# Designing a minibinder against an Nbr1 FW domain protein

Our target, a bacterial Nbr1 FW domain-containing protein: MKTIKAIALGLIVASTVASTPATTALAASKSLDAEFRRSDIRMPTTMKAGQKYDVVIKVKNSGDIRWQGRQFRMKGKIRRSPSGAPAQREELTPDVDLVSVVNTGEVWDCHFSVHAPTWTGHYELQYSMAEGNNEFGDKVDVDVDVVGK

Our starting minibinder, 63 residues long: LSDNYEFEYIIENAKFADGKEKPTAHVLIRVGDDIYNFFYDVDSFKDEEDLIEKAVKALELLL

The predicted pose of the binder on its target:
Amino acid sequence: MKTIKAIALGLIVASTVASTPATTALAASKSLDAEFRRSDIRMPTTMKAGQKYDVVIKVKNSGDIRWQGRQFRMKGKIRRSPSGAPAQREELTPDVDLVSVVNTGEVWDCHFSVHAPTWTGHYELQYSMAEGNNEFGDKVDVDVDVVGK
Amino acid sequence: LSDNYEFEYIIENAKFADGKEKPTAHVLIRVGDDIYNFFYDVDSFKDEEDLIEKAVKALELLL
């Protein structure tokens, strides 16, 4: 007789535990995310002033939202430039709009042209994905030396 | 060949931002006052003619 009551309590506890839908909440979450790897940065570490360079940065869609449309882009900025250098963002770190579709887990091969500035010295660059002006996911730092010859 | 250009290349151990040095065909194409630089792994092309074709096609997408 006592054993039967313990089984009934066990069923009540199992029913209470079954009402916790934590996995459903996780499955409903969607995010923009991006992953860079050092092996995926095809940019020379030295550039000659005023010359143009064909470069590739690969980036993985590591989120659960598909990238589609030109609002998605690779953005770059100059974190540090040589003393006295004028602003060079659009030449050295152009915005590169996505013109294809990058599904979750896929890699975008971001090809672009870099116009090396004429002001020589050490530049520290940073790249990230963005939706419009809203950066998301990883950031990758890239160092480039611009030389006169 | 669609435009006047001056093509040259060297094989070098190019250093990239990923910290790797690899045997690389470093291509320079001069068009007017501009010099365009392209990098190809030495295993990515068969011969000089193939290298020129790849580089010229890549350049035409930029122009």

The site has two parts: a target loop from Arg38 to Thr45, and a strand from Gln51 to Asp54. In the starting model, binder residues 15 to 18 lie along the loop, while the binder's third strand pairs with the target strand through backbone hydrogen bonds.

All the structures and binding outcomes we will see come from computation, not experiment. Each candidate carries mutations in the binder and is compared with the baseline, the best design so far.

## 1. N37W and F39L

With N37W and F39L, predicted binding is greatly reduced, and no reliable pose emerges. Both sit on the binder's third strand. Asn37 hydrogen-bonds to the target's Gln51 and to the backbone at Lys52 and Asp54, while Phe39 rests on target Pro44 and Tyr53. Tryptophan may crowd the strand pairing, and leucine gives up a flat ring, but we cannot separate the effects.

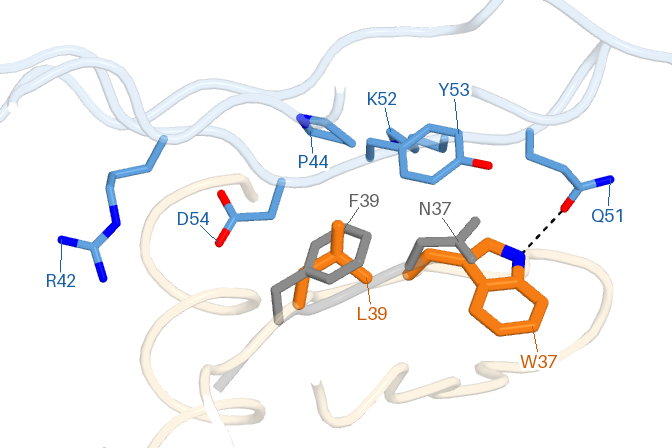
N37W and F39L near target Pro44 and Gln51 to Asp54, with old side chains gray, new ones orange and target residues blue. Throughout, dashed lines are the polar contacts of just the one model drawn; the text goes by what most predictions agree on, which may be fewer bonds.

## 2. I35E and Y40D

The pair I35E and Y40D is computed to be unfavorable. Like the isoleucine, binder Glu35 lies against target Gln51 and pairs with the Lys52 backbone. It adds a hydrogen bond to Gln51 and a salt bridge to target Lys149. Binder position 40 only grazes target Arg42, before and after. These contacts don't explain the loss; perhaps two new charges cost the binder's own sheet some stability.

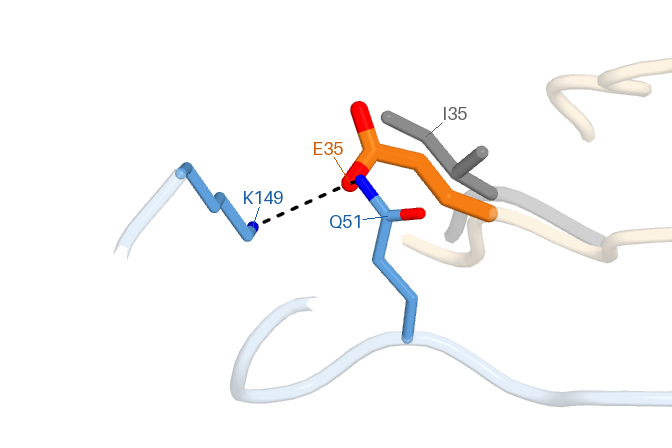
I35E beside target Gln51 and Lys149.

## 3. A17I and F39Q

Together, A17I and F39Q are predicted to be severely damaging, leaving the binder's placement uncertain. Ala17, in a binder loop, touches target Ile41 and bonds backbone to backbone with Met43. A branched isoleucine may not fit there, and glutamine at 39 removes the ring from the target's Pro44 and Tyr53. Either could be responsible.

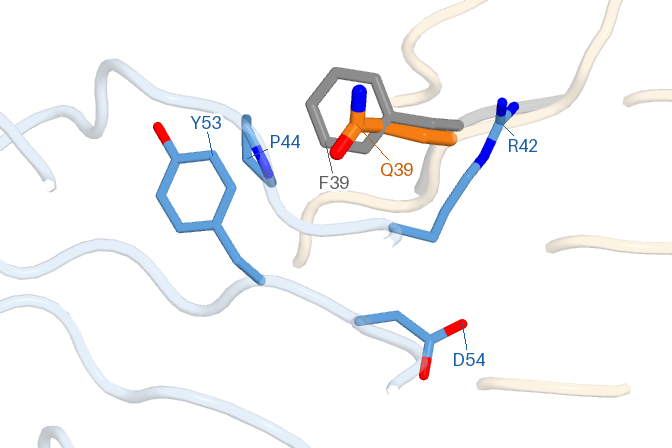
F39Q overlaid on the baseline pose, near target Arg42, Pro44, Tyr53 and Asp54.

## 4. Y36W and N37Q

Y36W with N37Q is computed to be highly unfavorable, and the model settles on no convincing complex. In the baseline, binder Tyr36 leans on target Lys52, and Asn37 bonds across to the target strand. Both replacements are larger. Glutamine keeps the amide, but its extra carbon may carry that group past its partners.

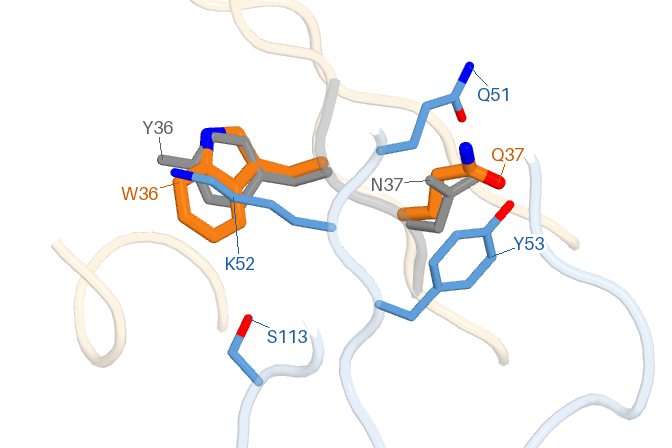
Y36W and N37Q overlaid on the baseline pose, near target Gln51, Lys52 and Tyr53.

## 5. D18S and F38Q

With D18S and F38Q, predicted binding is improved. Binder position 18 touches target Ser39 as either residue. On the third strand, Phe38 simply lies against target Asp54, whereas Gln38 also hydrogen-bonds to it. An amide plausibly suits a carboxylate better than a nonpolar ring does, although the mutations arrive together. Binder Leu62 also reaches Asp54, and binder Phe16 loses touch with target Pro44. We carry both mutations into the new baseline.

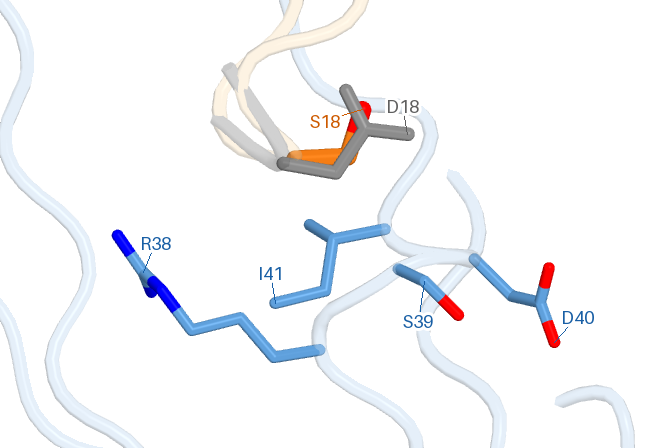
D18S beside target Arg38, Ser39, Asp40 and Ile41.

## 6. S18D and T24Q

S18D and T24Q are predicted to be very damaging, with no dependable pose. The first restores the starting aspartate beside target Ser39. The second changes a residue on the binder's second strand that has no consistent target contact. Threonine favors strands, so its loss might unsettle the fold, but the interface offers no clear explanation.

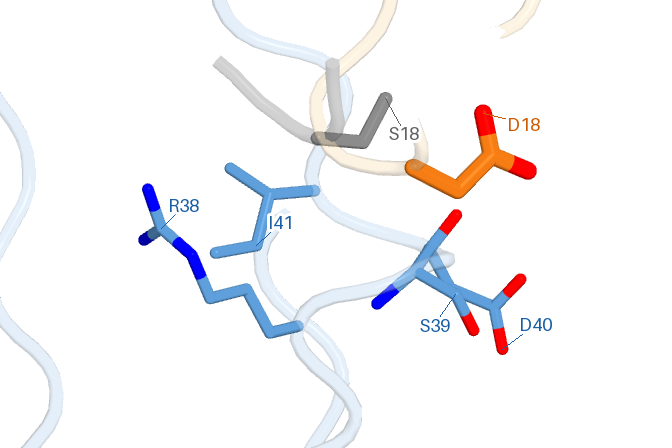
S18D overlaid on the baseline pose, near target Arg38 to Ile41.

## 7. N37D and Q38N

For N37D and Q38N, predicted binding is sharply reduced, and the binder cannot be placed with confidence. Aspartate keeps the shape of binder Asn37 but cannot donate a side-chain hydrogen bond, and it brings negative charge near target Asp54. Asparagine at 38 may be too short to bond to Asp54 as glutamine does.

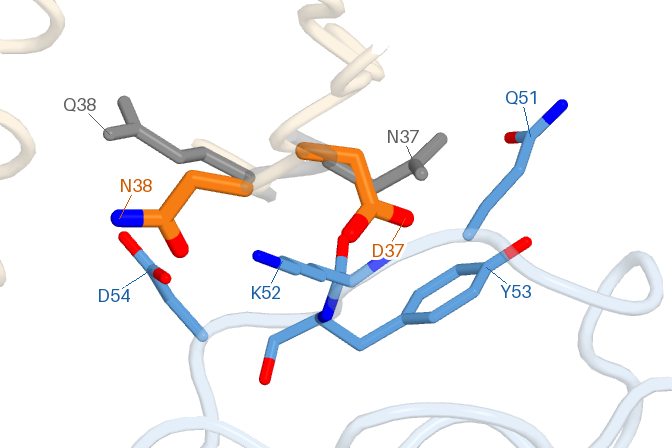
N37D and Q38N overlaid on the baseline pose, along target Gln51 to Asp54.

## 8. A14V and S18D

A14V with S18D is predicted to be advantageous. Binder Ser18 touches only target Ser39; Asp18 now also lies against Asp40 and Ile41 and hydrogen-bonds to the Ile41 backbone, despite the like charge on Asp40. Val14, on the binder's first strand, brushes target Pro44, where alanine makes no lasting contact. A backbone hydrogen bond from binder Phe39 to target Arg42 is lost.

This same S18D appears in candidate 6, so its company matters. Valine may steady the strand leading into the loop, though neither mutation is isolated. Both enter the baseline.

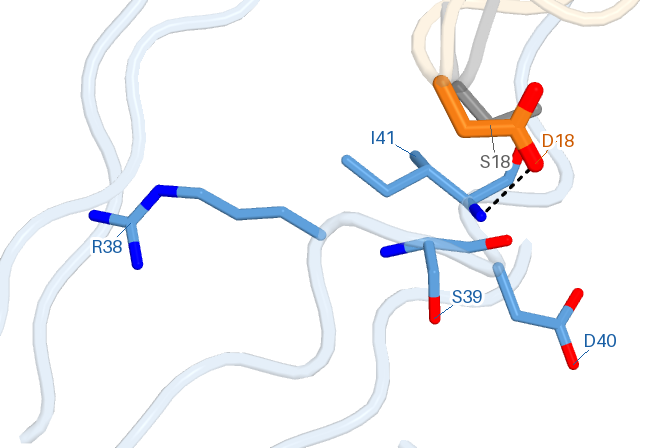
S18D beside target Arg38, Ser39, Asp40 and Ile41.

## 9. D18Q and Y36W

The combination of D18Q and Y36W is computed to be strongly unfavorable. The binder adopts a different pose, in which neither new residue keeps a stable target contact. Gone are the hold of binder Asp18 on the target loop and the contact of Tyr36 with target Lys52. Y36W has now accompanied two large losses, which casts suspicion on its bulk without proving the case.

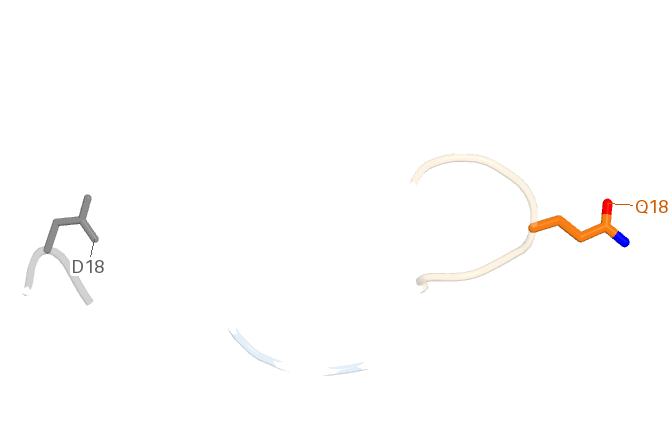
D18Q with the baseline binder overlaid on the new pose, and no target residue near enough to draw.

## 10. Y36F and F39H

After Y36F and F39H, predicted binding is essentially unchanged. Binder Phe36 still rests on target Lys52, suggesting that the tyrosine hydroxyl is dispensable. His39 keeps the contacts with target Pro44 and Tyr53, and its backbone hydrogen-bonds to Arg42. A flat ring of modest size seems to serve at each position. We keep the existing baseline.

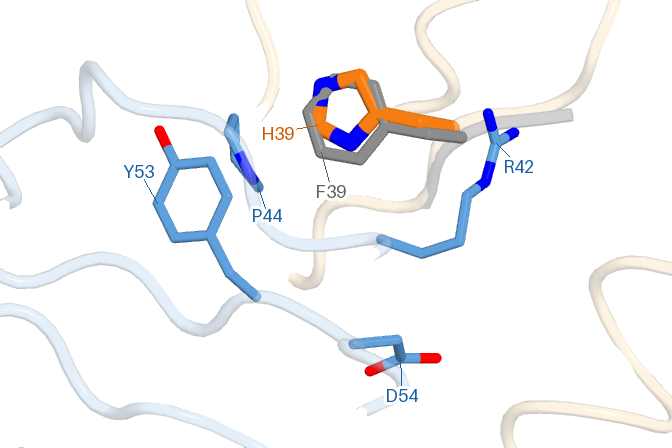
F39H among target Arg42, Pro44, Tyr53 and Asp54.

## 11. K15Y and D18M

K15Y plus D18M is predicted to be highly damaging and yields no trustworthy pose. Binder Lys15, on the first strand, holds target Thr45 through its backbone, so the contacts don't show why tyrosine would hurt. Methionine at 18 is easier to rationalize: it lacks the carboxylate that bonds to the target's Ile41 backbone.

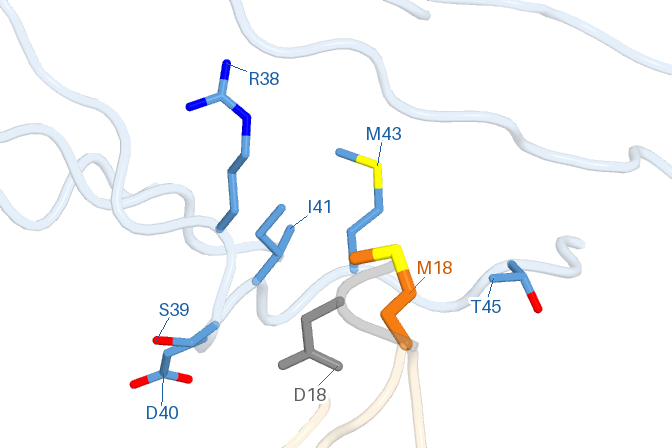
D18M overlaid on the baseline pose, near target Arg38 to Ile41, Met43 and Thr45.

## 12. K15Y and I35E

When K15Y is paired with I35E, predicted binding is heavily reduced, and the pose is unresolved. The binder residues replaced are those that bond through their backbones to target Thr45 and Lys52. Each mutation has already appeared in a poorer candidate, so either may contribute. One possibility is that side chains influence how well these backbone segments line up.

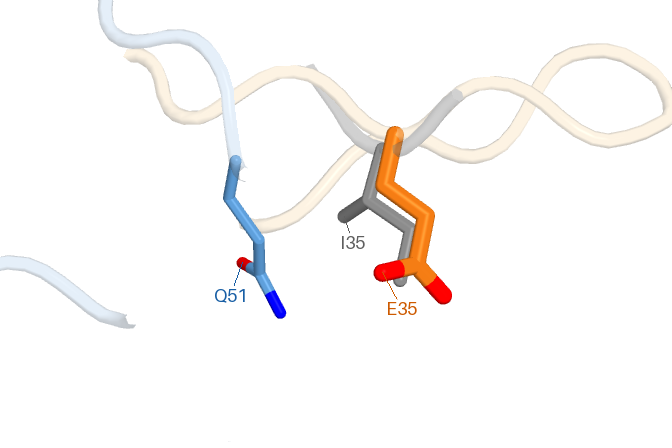
I35E overlaid on the baseline pose, beside target Gln51.

## 13. A17W and D18L

A17W and D18L are computed to be very unfavorable, with no well-defined complex. Both change the binder loop that meets target Ser39 to Met43. Tryptophan probably needs more room than alanine occupies beside target Ile41. Leucine resembles aspartate in shape, but its side chain cannot accept a hydrogen bond from that residue's backbone.

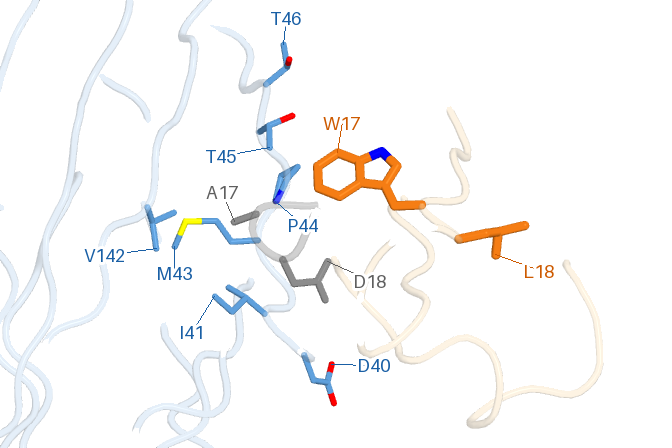
A17W and D18L overlaid on the baseline pose, near target Asp40, Ile41, Met43 and Pro44.

## 14. D18E and N37Q

With D18E and N37Q, predicted binding is much reduced, and again no secure pose is found. Each mutation preserves a functional group and adds one carbon. Binder Asp18 and Asn37 both hydrogen-bond to the target's backbone, at Ile41 and Lys52 respectively. Such partners have little freedom to move, so reach may matter as much as chemistry.

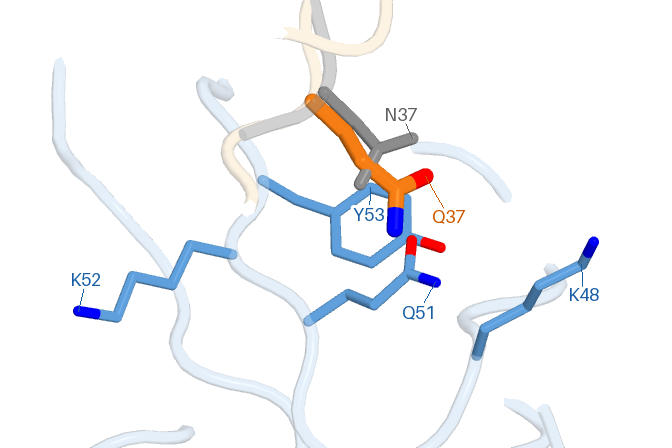
N37Q overlaid on the baseline pose, near target Lys48, Gln51, Lys52 and Tyr53.

## 15. D18S and F39W

D18S with F39W is predicted to be markedly damaging. Binder Ser18 keeps only target Ser39, giving up Asp40 and Ile41. Trp39 still lies on target Pro44 and Tyr53, and binder Ala17 gains contact with Met43. The looser hold on the loop could matter, but serine is also present in the improved candidate 5, so the larger ring may share the blame.

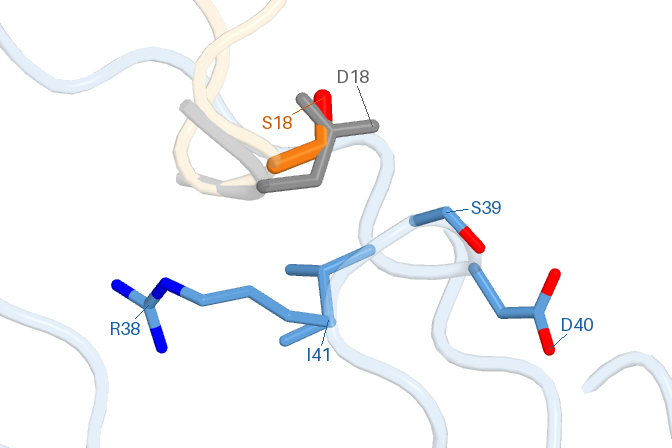
D18S beside the target loop from Arg38 to Ile41.

## 16. K20Y and I35Y

For K20Y and I35Y, the computed result is strongly unfavorable. Lys20, on the binder's second strand, hydrogen-bonds to the backbone of target Ser39; tyrosine makes no persistent contact. Binder Asp18 also loses target Asp40 and its bond to Ile41, although Phe16 regains Pro44. Tyr35 preserves the contacts with target Gln51 and Lys52. The trouble thus appears to lie at the loop, where lysine may help position Asp18.

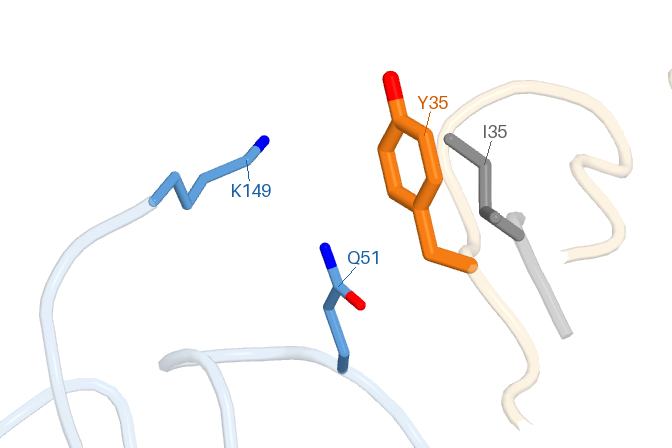
I35Y beside target Gln51 and Lys149.

## 17. I35M and L62M

I35M and L62M are predicted to be tolerated, with no real gain. Binder Met35 keeps the contact with target Gln51 and the backbone pairing with Lys52. On the binder's helix, Leu62 touches target Asp54 and Phe112, while Met62 touches His111 and Phe112. Both positions seem to accept a flexible nonpolar substitute. The baseline stands.

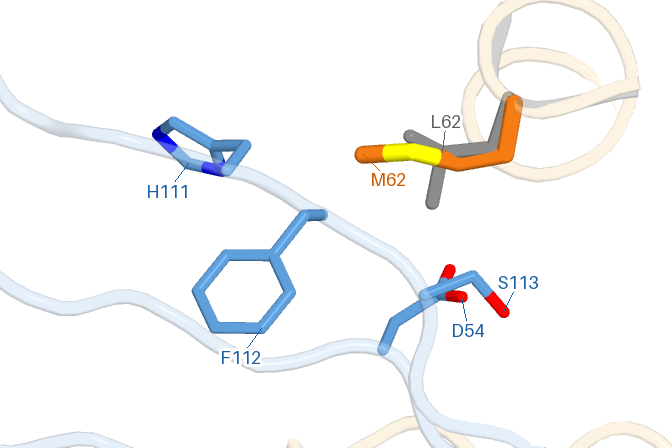
L62M near target Asp54, His111, Phe112 and Ser113.

## What this target wants

The best design overall is candidate 8: LSDNYEFEYIIENVKFADGKEKPTAHVLIRVGDDIYNQFYDVDSFKDEEDLIEKAVKALELLL

It differs from the start only by A14V and F38Q, since position 18 returns to aspartate. Its predicted binding is greatly improved, and its interface is modelled with confidence.

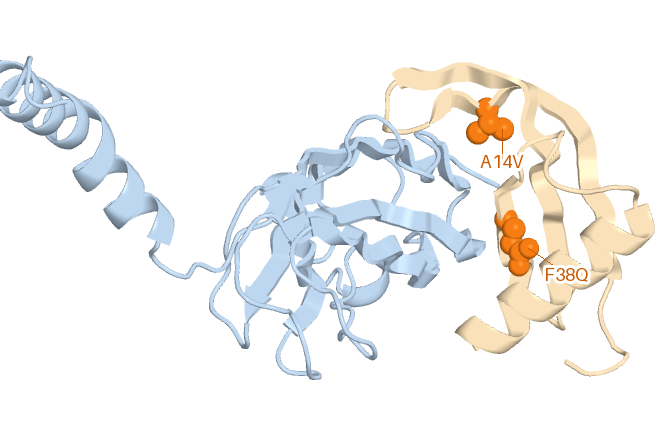
The final complex, with the target pale blue, the binder pale orange and the side chains that differ from the start as orange spheres.

Along the target strand, the predictions favor backbone pairing through binder positions 35 and 37. They favor asparagine at 37, where every candidate with a replacement loses its pose, and glutamine at 38, facing target Asp54. Isoleucine or methionine serves at binder position 35, tyrosine or phenylalanine at 36, and leucine or methionine at 62. Position 39 appears to want a modest ring, phenylalanine or histidine, against target Pro44 and Tyr53.

At the target loop, the predictions favor the binder's Val14, Lys15, a small Ala17, a short Asp18 reaching the Ile41 backbone, and Lys20 reaching the Ser39 backbone. Binder Phe16 against target Arg42 and Met43 is retained but untested, as are the salt bridges from binder Asp34 to target Lys52 and from binder Asp41 to target Arg42.

The predictions disfavor tryptophan at binder positions 17, 36, 37 and 39, tyrosine at 15 and 20, glutamate at 35, and longer side chains at 18. Because the mutations come in pairs, each of these warnings is an inference. Taken together, they point to a binder that meets this target's backbone closely, with side chains just long enough to reach their partners.